A binder for this site on adenylate kinase, from a Candidatus Uhrbacteria bacterium, has to cover a chemically mixed surface. Prolines and other nonpolar side chains lie among charged residues and loops with exposed backbone, so burying the greasy parts risks stranding polar groups without partners. All structures here are models, and each outcome reflects a computed assessment of the interface, not a measured affinity.

Target sequence: MLKLSLMGPQGSGKGTQAELLSHHFGLPAITMSTLLKEEAGRAGPDAQRLAQLMKAGKLVPFEVTVRLLAQRLAAADAQKGFILDGFPRDRDQQDAFAKISDLTHVIFLDLTDEQAVERIRGRLICDGCEMVYHDIWNPPKEKDVCDRCGKILRHREDDTPGVIRERLMTYHRETEPVMRHYREQGILHWVDASNPIPVVHAAILNILKEDS

Starting sequence of the 75-residue minibinder: FREEFEEFMRKLEEFIEEVEDDEAKERMRRHLREFRRMFRGMDEDTQEEIVEVISSFDDPYSFYRLMFRGYAEGQ

Folding the sequences together gives this model.
């Protein structure tokens, strides 16, 4: 039974890899930001409180995150295994999660800070249809014009190198004890995420086949 | 599966020719050349897994976007 967590900095391709692995194994890919967004869109004071925290950019309490994940893992489609994206993010989440489930593999998608900065600073986003491009690696057919809807592509205001480096520093600080814990359990695997997505995917599959 | 890979690469090259920006087009061609070089240097097990990913896509546009989509992901 595969119980996998994908970890890695912004720009490492966690969500894309979760999707590919979900298709390969027929297991649910569970993205924590999606679970939080869905809960925040529900009726009731708890959902409204969560929505306010997320809108304000404030940290969601780890108890809420772990409870939502536990509810999701109780669903029928998760009983044969699952793939987590964006969890655990810190030690509090990890400790709370250990009381409700375990993991068989943790894959860290490794990038240098410089590589992550170059990936994120170059992203272009369409406000109209949410298509995402990259000015170097994945440009649109017509410069700064969305291929899908024809609207102008823009960089996010917070995708400057300095702001990106602050996000990376926070990520590394919060995840270091998490990775240490899984390394001590012998289930942490490092994957070079600097390669194209299909190459990284193949490397992950080789790790998972070896342990099966 | 080498033949399947090369056929797919040809389809990607046709997609790239639709790109109007000459600088973008040349960067995309460089990315495809590097991907082809990487594929040819891999062992057969890895090549086969890459072809499985390629085979899951109906069209080369979707695959090209996936190949680098993860580069722009994240909060």
């Amino acid at each position: 039974m595969l119980k996998l967590s994908l970890m890695g900095p912004q720009g490492s391709g966690k969500g894309t890899q979760a999707e590919l692995l979900s298709h390969h194994f027929g297991l649910p890919a569970i993205t924590m930001s999606t679970l939080l967004k869905e809960e925040a869109g529900r009726a009731g004071p708890d959902a409204q409180r969560l929505a306010q925290l997320m809108k304000a950019g404030k940290l969601v309490p780890f108890e809420v995150t772990v409870r939502l994940l536990a509810q999701r893992l109780a669903a029928a489609d998760a009983q044969k295994g699952f793939i987590l994206d964006g969890f655990p993010r810190d030690r509090d989440q990890q400790d709370a999660f250990a009381k409700i489930s375990d993991l068989t593999h943790v894959i860290f998608l490794d990038l240098t800070d410089e590589q992550a900065v170059e990936r994120i600073r170059g992203r272009l986003i369409c406000d109209g249809c949410e298509m995402v491009y990259h000015d170097i690696w994945n440009p649109p057919k017509e410069k700064d014009v969305c291929d899908r809807c024809g609207k102008i592509l823009r960089h996010r205001e917070d995708d400057t190198p300095g702001v990106i480096r602050e996000r990376l520093m926070t990520y590394h600080r919060e995840t270091e004890p998490v990775m240490r814990h899984y390394r001590e359990q012998g289930i942490l695997h490092w994957v070079d995420a600097s390669n194209p997505i299909p190459v990284v995917h193949a490397a992950i599959l080789n790790i998972l086949k070896e342990d099966s | 599966f080498r033949e399947e890979f090369e056929e797919f690469m040809r389809k990607l090259e046709e997609f790239i020719e639709e790109v109007e920006d000459d600088e973008a087009k040349e960067r995309m061609r460089r990315h495809l050349r590097e991907f082809r070089r990487m594929f040819r240097g891999m062992d057969e097990d890895t090549q086969e897994e890459i072809v499985e990913v390629i085979s899951s896509f109906d069209d080369p546009y979707s695959f090209y976007r996936l190949m680098f989509r993860g580069y722009a992901e994240g909060q």

Each variant is compared with the parent sequence, the best design up to that point. Edited residues always belong to the binder.

## Variant 1: positions 66, 67 and 71

With phenylalanine in place of Leu66, leucine in place of Met67 and glutamate in place of Tyr71, predicted binding is reduced. Tyr71 lies against the target's Arg119 and Trp137, whereas glutamate only grazes Gly11, Gly13 and Arg123. Position 67 loses its backbone hydrogen bond to target Ile197, and the binder shifts. Exchanging a ring for a carboxylate may be costly, but the three edits cannot be separated.

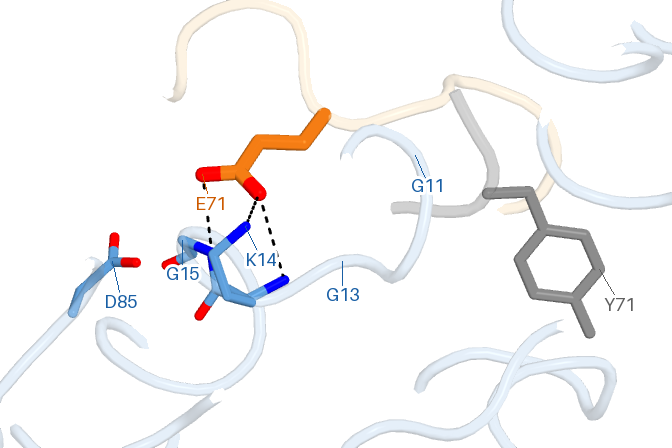
Glutamate in place of Tyr71 near target Gly11, Gly13 and Lys14, with the old binder laid onto the new pose, the old side chain gray, the new one orange and target residues blue. The close-ups each come from a single predicted structure, whose polar contacts are dashed; the text follows the consensus of the predictions, so the two can differ.

## Variant 2: positions 50 and 61

Threonine in place of Ile50, with isoleucine in place of Tyr61, is predicted to destabilize the complex. Ile50 covers the target's Pro198 and Val199, a nonpolar surface that the smaller, more polar threonine scarcely reaches. Ile61 gives up the tyrosine's contact with target Lys141 and its hydrogen bond to Asp147. Either loss could matter.

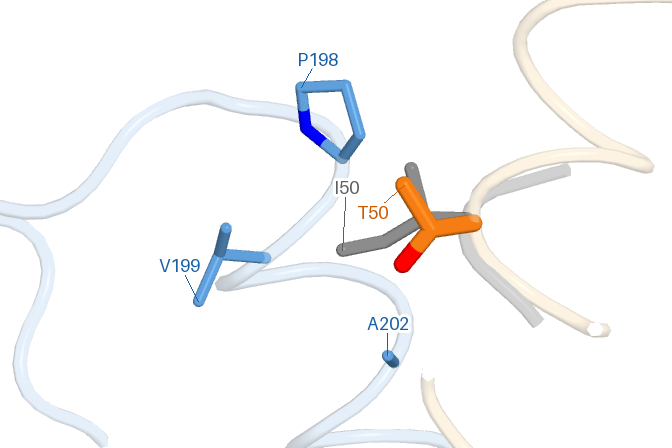
Threonine in place of Ile50, with target Pro198, Val199 and Ala202.

## Variant 3: positions 31 and 56

Predicted binding is improved by tyrosine in place of His31 and arginine in place of Ser56. The histidine contacts the target's Ile136 and Trp137; the longer tyrosine instead rests on Pro196 and hydrogen bonds to the backbone of Ile197. Arg56 reaches and hydrogen bonds to target His23, where serine has no lasting contact. Added reach plausibly helps at both positions, and both edits enter the parent sequence.

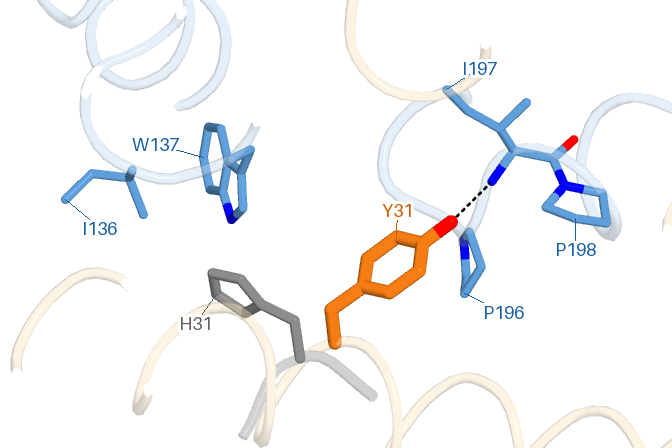
Tyrosine in place of His31, with target Ile136, Trp137, Pro196 and Ile197.

## Variant 4: positions 35, 52 and 71

This variant has methionine in place of Phe35, glutamine in place of Glu52 and methionine in place of Tyr71, and predicted binding is greatly reduced. Met35 keeps the target's Pro196 but leaves Pro198 and Val199. Met71 still touches target Arg119 and Trp137, but loses Ile197 and the hydrogen bond to Arg119. Neither residue at 52 engages the target, so suspicion falls on the two lost rings.

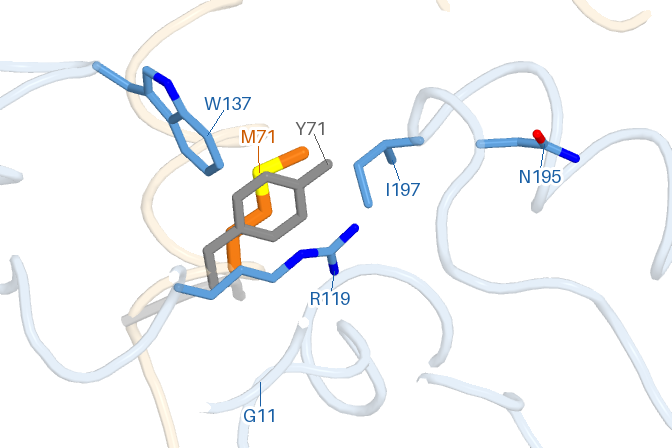
Methionine in place of Tyr71, with target Arg119, Trp137 and Ile197.

## Variant 5: positions 27, 28 and 49

Together, glutamate in place of Arg27, glutamine in place of Met28 and asparagine in place of Glu49 are predicted to stabilize the complex. Met28 only brushes the target, whereas Gln28 lies on Trp137 and hydrogen bonds to the backbone of Ile136, as suits an amide facing an exposed loop. Glu27 retains target Ile136 but not Trp137.

Asn49 contacts the target's Ala202 and Leu205 and gives up a salt bridge to Lys209. The binder's Asp45 takes over that bridge, while its Thr46 hydrogen bonds to target Asn206. All three edits are carried forward, their separate contributions unknown.

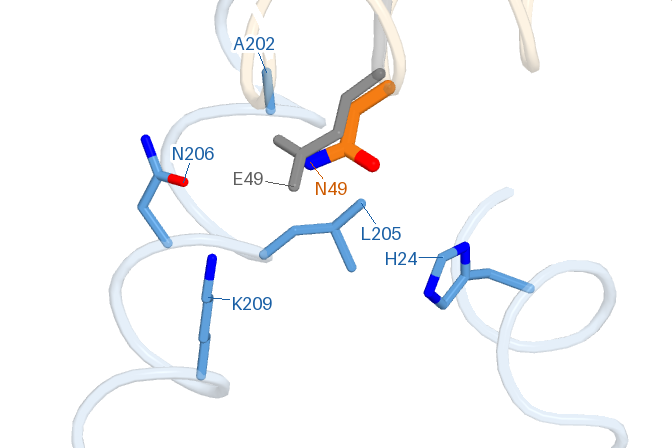
Asparagine in place of Glu49, with target Ala202, Leu205, Asn206 and Lys209.

## Variant 6: positions 67 and 74

Arginine in place of Met67 and glutamine in place of Gly74 are predicted to destabilize the complex severely. Methionine sits among the target's Leu20, Ile197 and Pro198. Arginine keeps only Ile197 of these and turns to Trp137, hydrogen bonding to its backbone. Gln74 adds a hydrogen bond to target Lys14. The new bonds may fail to repay the cost of a charge in nonpolar surroundings, or of losing glycine's flexibility.

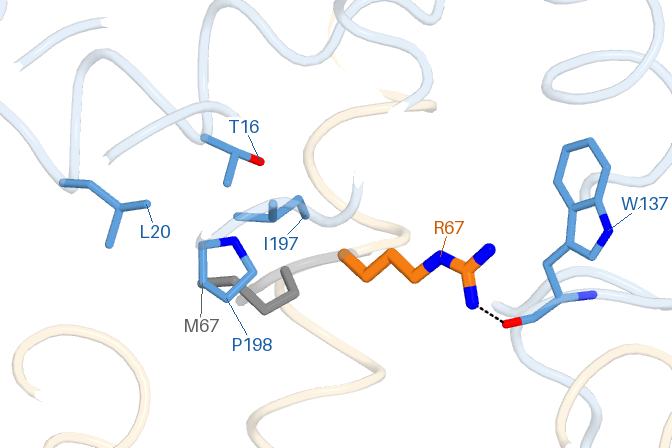
Arginine in place of Met67, with target Leu20, Trp137, Ile197 and Pro198.

## Variant 7: positions 34, 68 and 73

Aspartate in place of Glu34, methionine in place of Phe68 and aspartate in place of Glu73 leave predicted binding reduced. Position 34 stays clear of the target, while position 68 moves from Trp137 to the target's Val132, Tyr133, His134 and Asn138. Asp73 gains a hydrogen bond to the backbone of target Gly15 but approaches Asp85, and repulsion between the carboxylates may offset that gain.

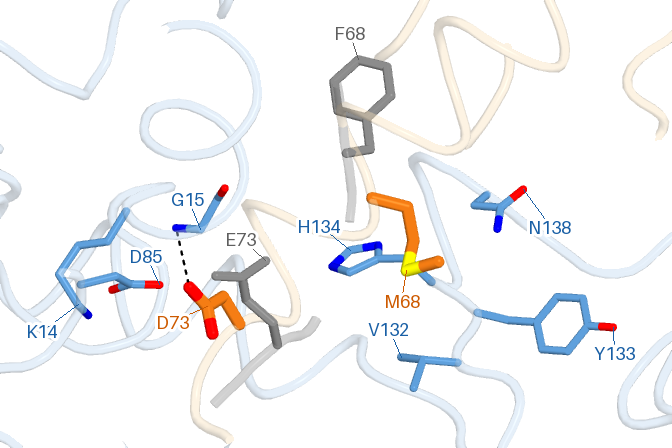
Aspartate in place of Glu73 and methionine in place of Phe68, with target Gly15, Asp85, Val132 and His134.

## Variant 8: positions 34 and 68

Lysine in place of Glu34, paired with leucine in place of Phe68, is predicted to destabilize the complex. Lys34 makes new contacts with the target's Pro196 and the backbone of Ser194, and Leu68 preserves contact with Trp137. These local changes do not explain the result, although the distant salt bridge from binder Asp45 to target Lys209 disappears.

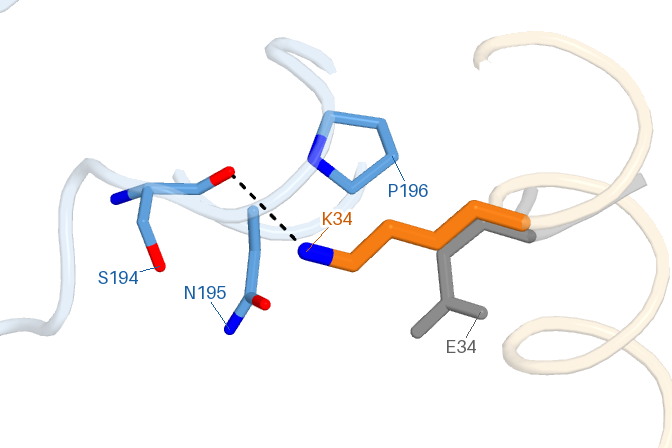
Lysine in place of Glu34, with target Ser194, Asn195 and Pro196.

## Variant 9: positions 35, 61 and 68

Predicted binding is sharply reduced with tyrosine in place of Phe35, phenylalanine in place of Tyr61 and methionine in place of Phe68. Positions 35 and 68 keep their partners, and position 61 loses only a glancing contact with target Asn138, so the contacts offer little explanation. Possibly the added hydroxyl at 35 is poorly accommodated beside the target's nonpolar Pro196, Pro198 and Val199.

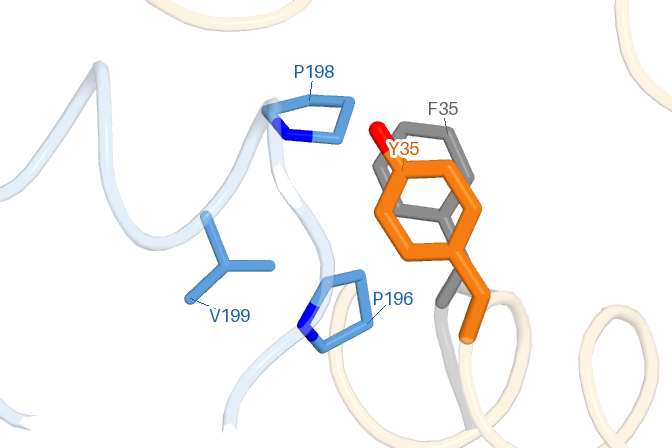
Tyrosine in place of Phe35, with target Pro196, Pro198 and Val199.

## Variant 10: positions 24 and 67

With lysine in place of Ala24 and threonine in place of Met67, predicted binding is reduced. Lys24 keeps the target's Ile136 and adds a hydrogen bond to the backbone of Asp135. Thr67, however, touches only target Ile197, leaving Leu20 and Pro198. Like the arginine variant, this suggests that position 67 is better served by a long nonpolar chain.

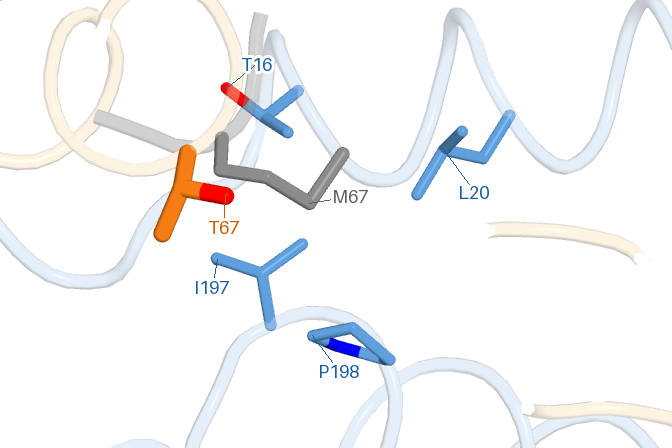
Threonine in place of Met67, with target Leu20, Ile197 and Pro198.

## Variant 11: positions 49, 71 and 72

Serine in place of Asn49, arginine in place of Tyr71 and glutamate in place of Ala72 are predicted to destabilize the complex strongly. Ser49 loses the target's Leu205 and barely reaches Ala202. Arg71 finds no stable partner, perhaps because target Arg119 repels it, and Glu72 loses the backbone hydrogen bond to target Arg123. All three positions withdraw, so none can be singled out.

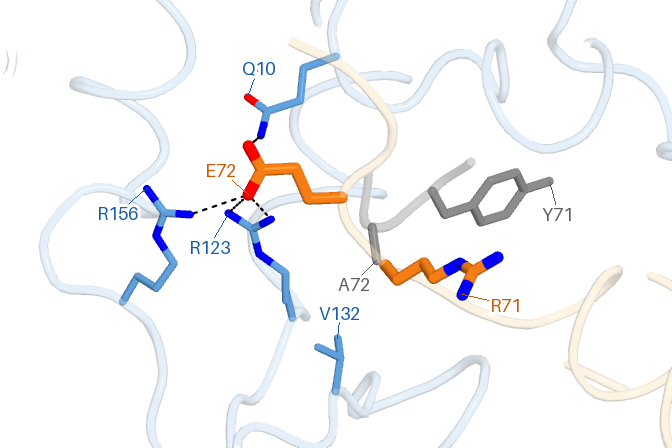
Arginine in place of Tyr71 and glutamate in place of Ala72 near target Gln10, Arg123 and Arg156, with the old binder laid onto the new pose.

## Variant 12: positions 35 and 50

Leucine in place of Phe35 and valine in place of Ile50 are predicted to stabilize the complex. Both smaller residues touch less of the target: Leu35 keeps only Pro196, and Val50 only Pro198. Elsewhere, binder Arg56 forms a salt bridge with target Glu19, binder Val53 reaches Leu20, and binder Tyr31 regains its hydrogen bond to Ile197, although Tyr71 loses its own to Arg119. Trimming bulk while staying nonpolar may let the helices settle more favorably. Both edits join the parent sequence.

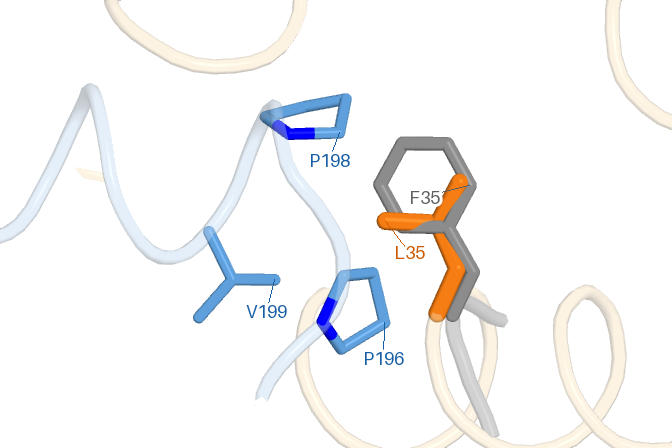
Leucine in place of Phe35, with target Pro196, Pro198 and Val199.

## Variant 13: positions 68 and 71

Given leucine in place of Phe68 and methionine in place of Tyr71, predicted binding is greatly reduced. In the current parent sequence, Phe68 spans the target's Val132, Tyr133, His134 and Asn138; leucine trades these for Trp137 alone. Met71 retains target Arg119 and Trp137 but not Ile197. Flat rings appear to fill this region better than aliphatic chains.

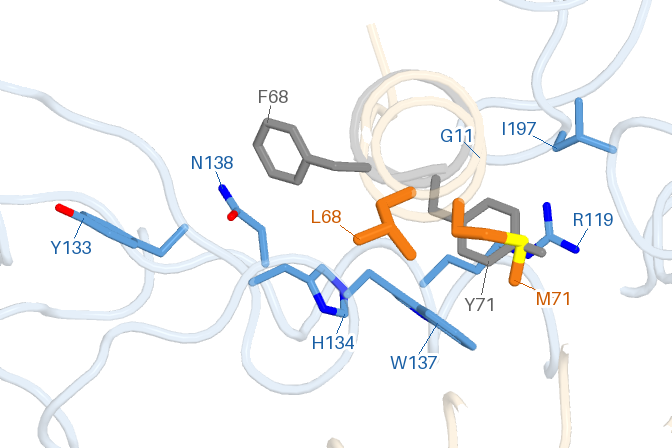
Methionine in place of Tyr71 and leucine in place of Phe68, with target Arg119, His134, Trp137 and Ile197.

## Variant 14: positions 45 and 71

Glutamate in place of Asp45, with methionine in place of Tyr71, is predicted to destabilize the complex. Glu45 preserves the salt bridge to target Lys209, which points to Met71, again out of contact with target Ile197, as the likelier cause. The penalty is smaller than in the previous variant, suggesting that Leu68 carries a cost of its own.

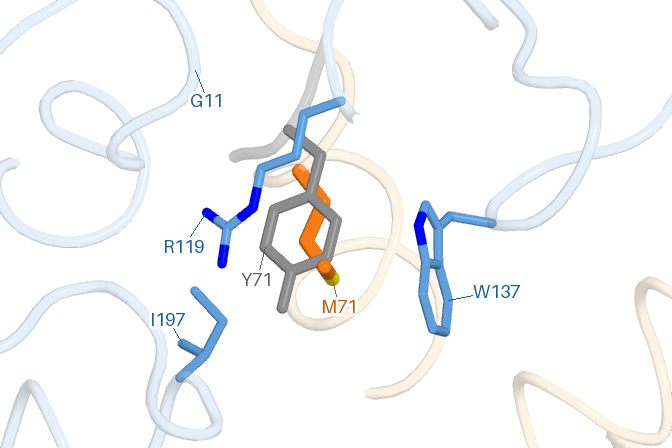
Methionine in place of Tyr71, with target Gly11, Arg119, Trp137 and Ile197.

## Variant 15: positions 66 and 75

Predicted binding is essentially unchanged by phenylalanine in place of Leu66 and asparagine in place of Gln75. Phe66 keeps the target's Thr16 and exchanges Ile197 for Glu19 and Leu20, while both amides at 75 merely skim the surface. The tolerance of Phe66 here hints that the other edits account for the loss in the first variant. The parent sequence is retained.

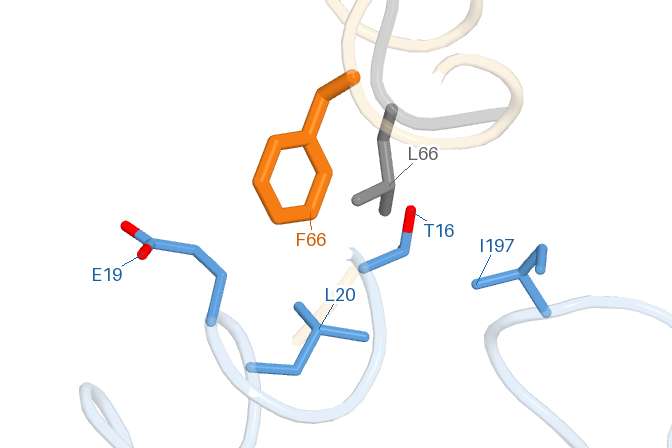
Phenylalanine in place of Leu66, with target Thr16, Glu19, Leu20 and Ile197.

## Variant 16: positions 53 and 66

Methionine in place of Val53 and methionine in place of Leu66 leave predicted binding about unchanged. Met53 meets the same target residues as valine: Leu20, Pro198 and His201. Met66 trades target Ile197 for Glu19 and adds a backbone hydrogen bond to Thr16. Both positions seem to accept nonpolar chains of different shapes, but neither edit is kept.

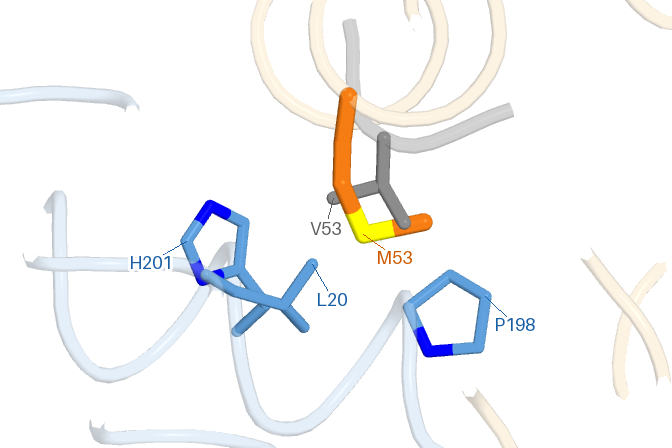
Methionine in place of Val53, with target Leu20, Pro198 and His201.

## Variant 17: positions 68 and 71

Leucine in place of Phe68 and leucine in place of Tyr71 are predicted to destabilize the complex severely. Leu68 again contacts only the target's Trp137, and Leu71 holds Arg119 and Trp137 without reaching Ile197. Binder Asp45 and Arg56 also lose their salt bridges. As with methionine, nonpolar character alone seems insufficient at 71.

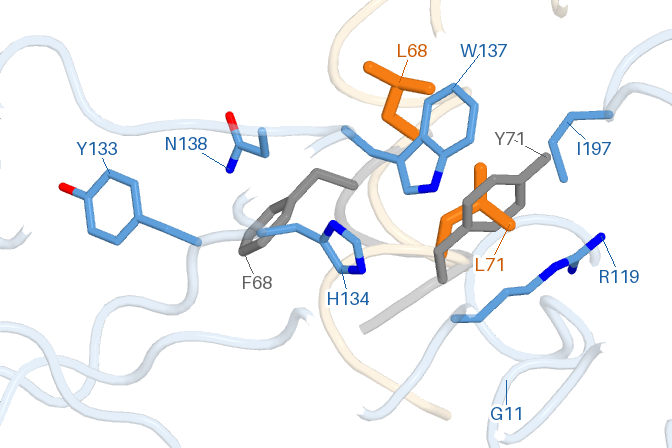
Leucine in place of both Tyr71 and Phe68, with target Arg119, His134, Trp137 and Ile197.

## The resulting design

Variant 12 is the best overall, with a confidently modelled interface and predicted binding greatly improved over the start. It carries Glu27, Gln28, Tyr31, Leu35, Asn49, Val50 and Arg56.

Final sequence: FREEFEEFMRKLEEFIEEVEDDEAKEEQRRYLRELRRMFRGMDEDTQENVVEVISRFDDPYSFYRLMFRGYAEGQ

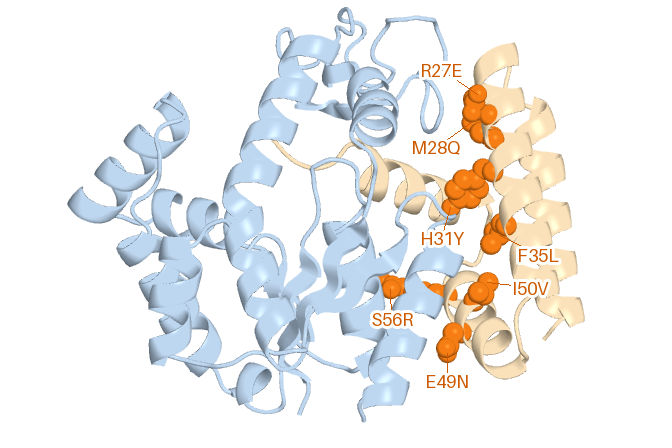
The whole final complex, with the target pale blue, the binder pale orange and side chains that differ from the start as orange spheres.

## What the target asks of a binder

The predictions favor nonpolar coverage of the target's Pro196 to Val199 stretch, with modest aliphatic residues at binder positions 35 and 50, methionine at 67, and tyrosine at 31 to combine packing with a backbone hydrogen bond. They also favor two rings: Tyr71 against target Arg119, Trp137 and Ile197, and Phe68 beside target Val132 to His134. Every variant replacing either ring fares worse, though always in company with other edits. Binder positions 53 and 66 accept more than one nonpolar shape.

Around this core, the models favor polar residues within reach of a partner: binder Gln28 for the backbone of target Ile136, Arg56 for target Glu19 and His23, and Asp45 for target Lys209, with the binder's Asn49 nearby. Alanine at binder position 72 preserves a backbone hydrogen bond to target Arg123.

The predictions argue against charged or aliphatic residues at binder position 71, charged or short polar ones at 67, added hydroxyls at 35 or 50, and a carboxylate near target Asp85. An extra hydrogen bond is not enough to recommend an edit, since several variants gain one and are still predicted to bind less well.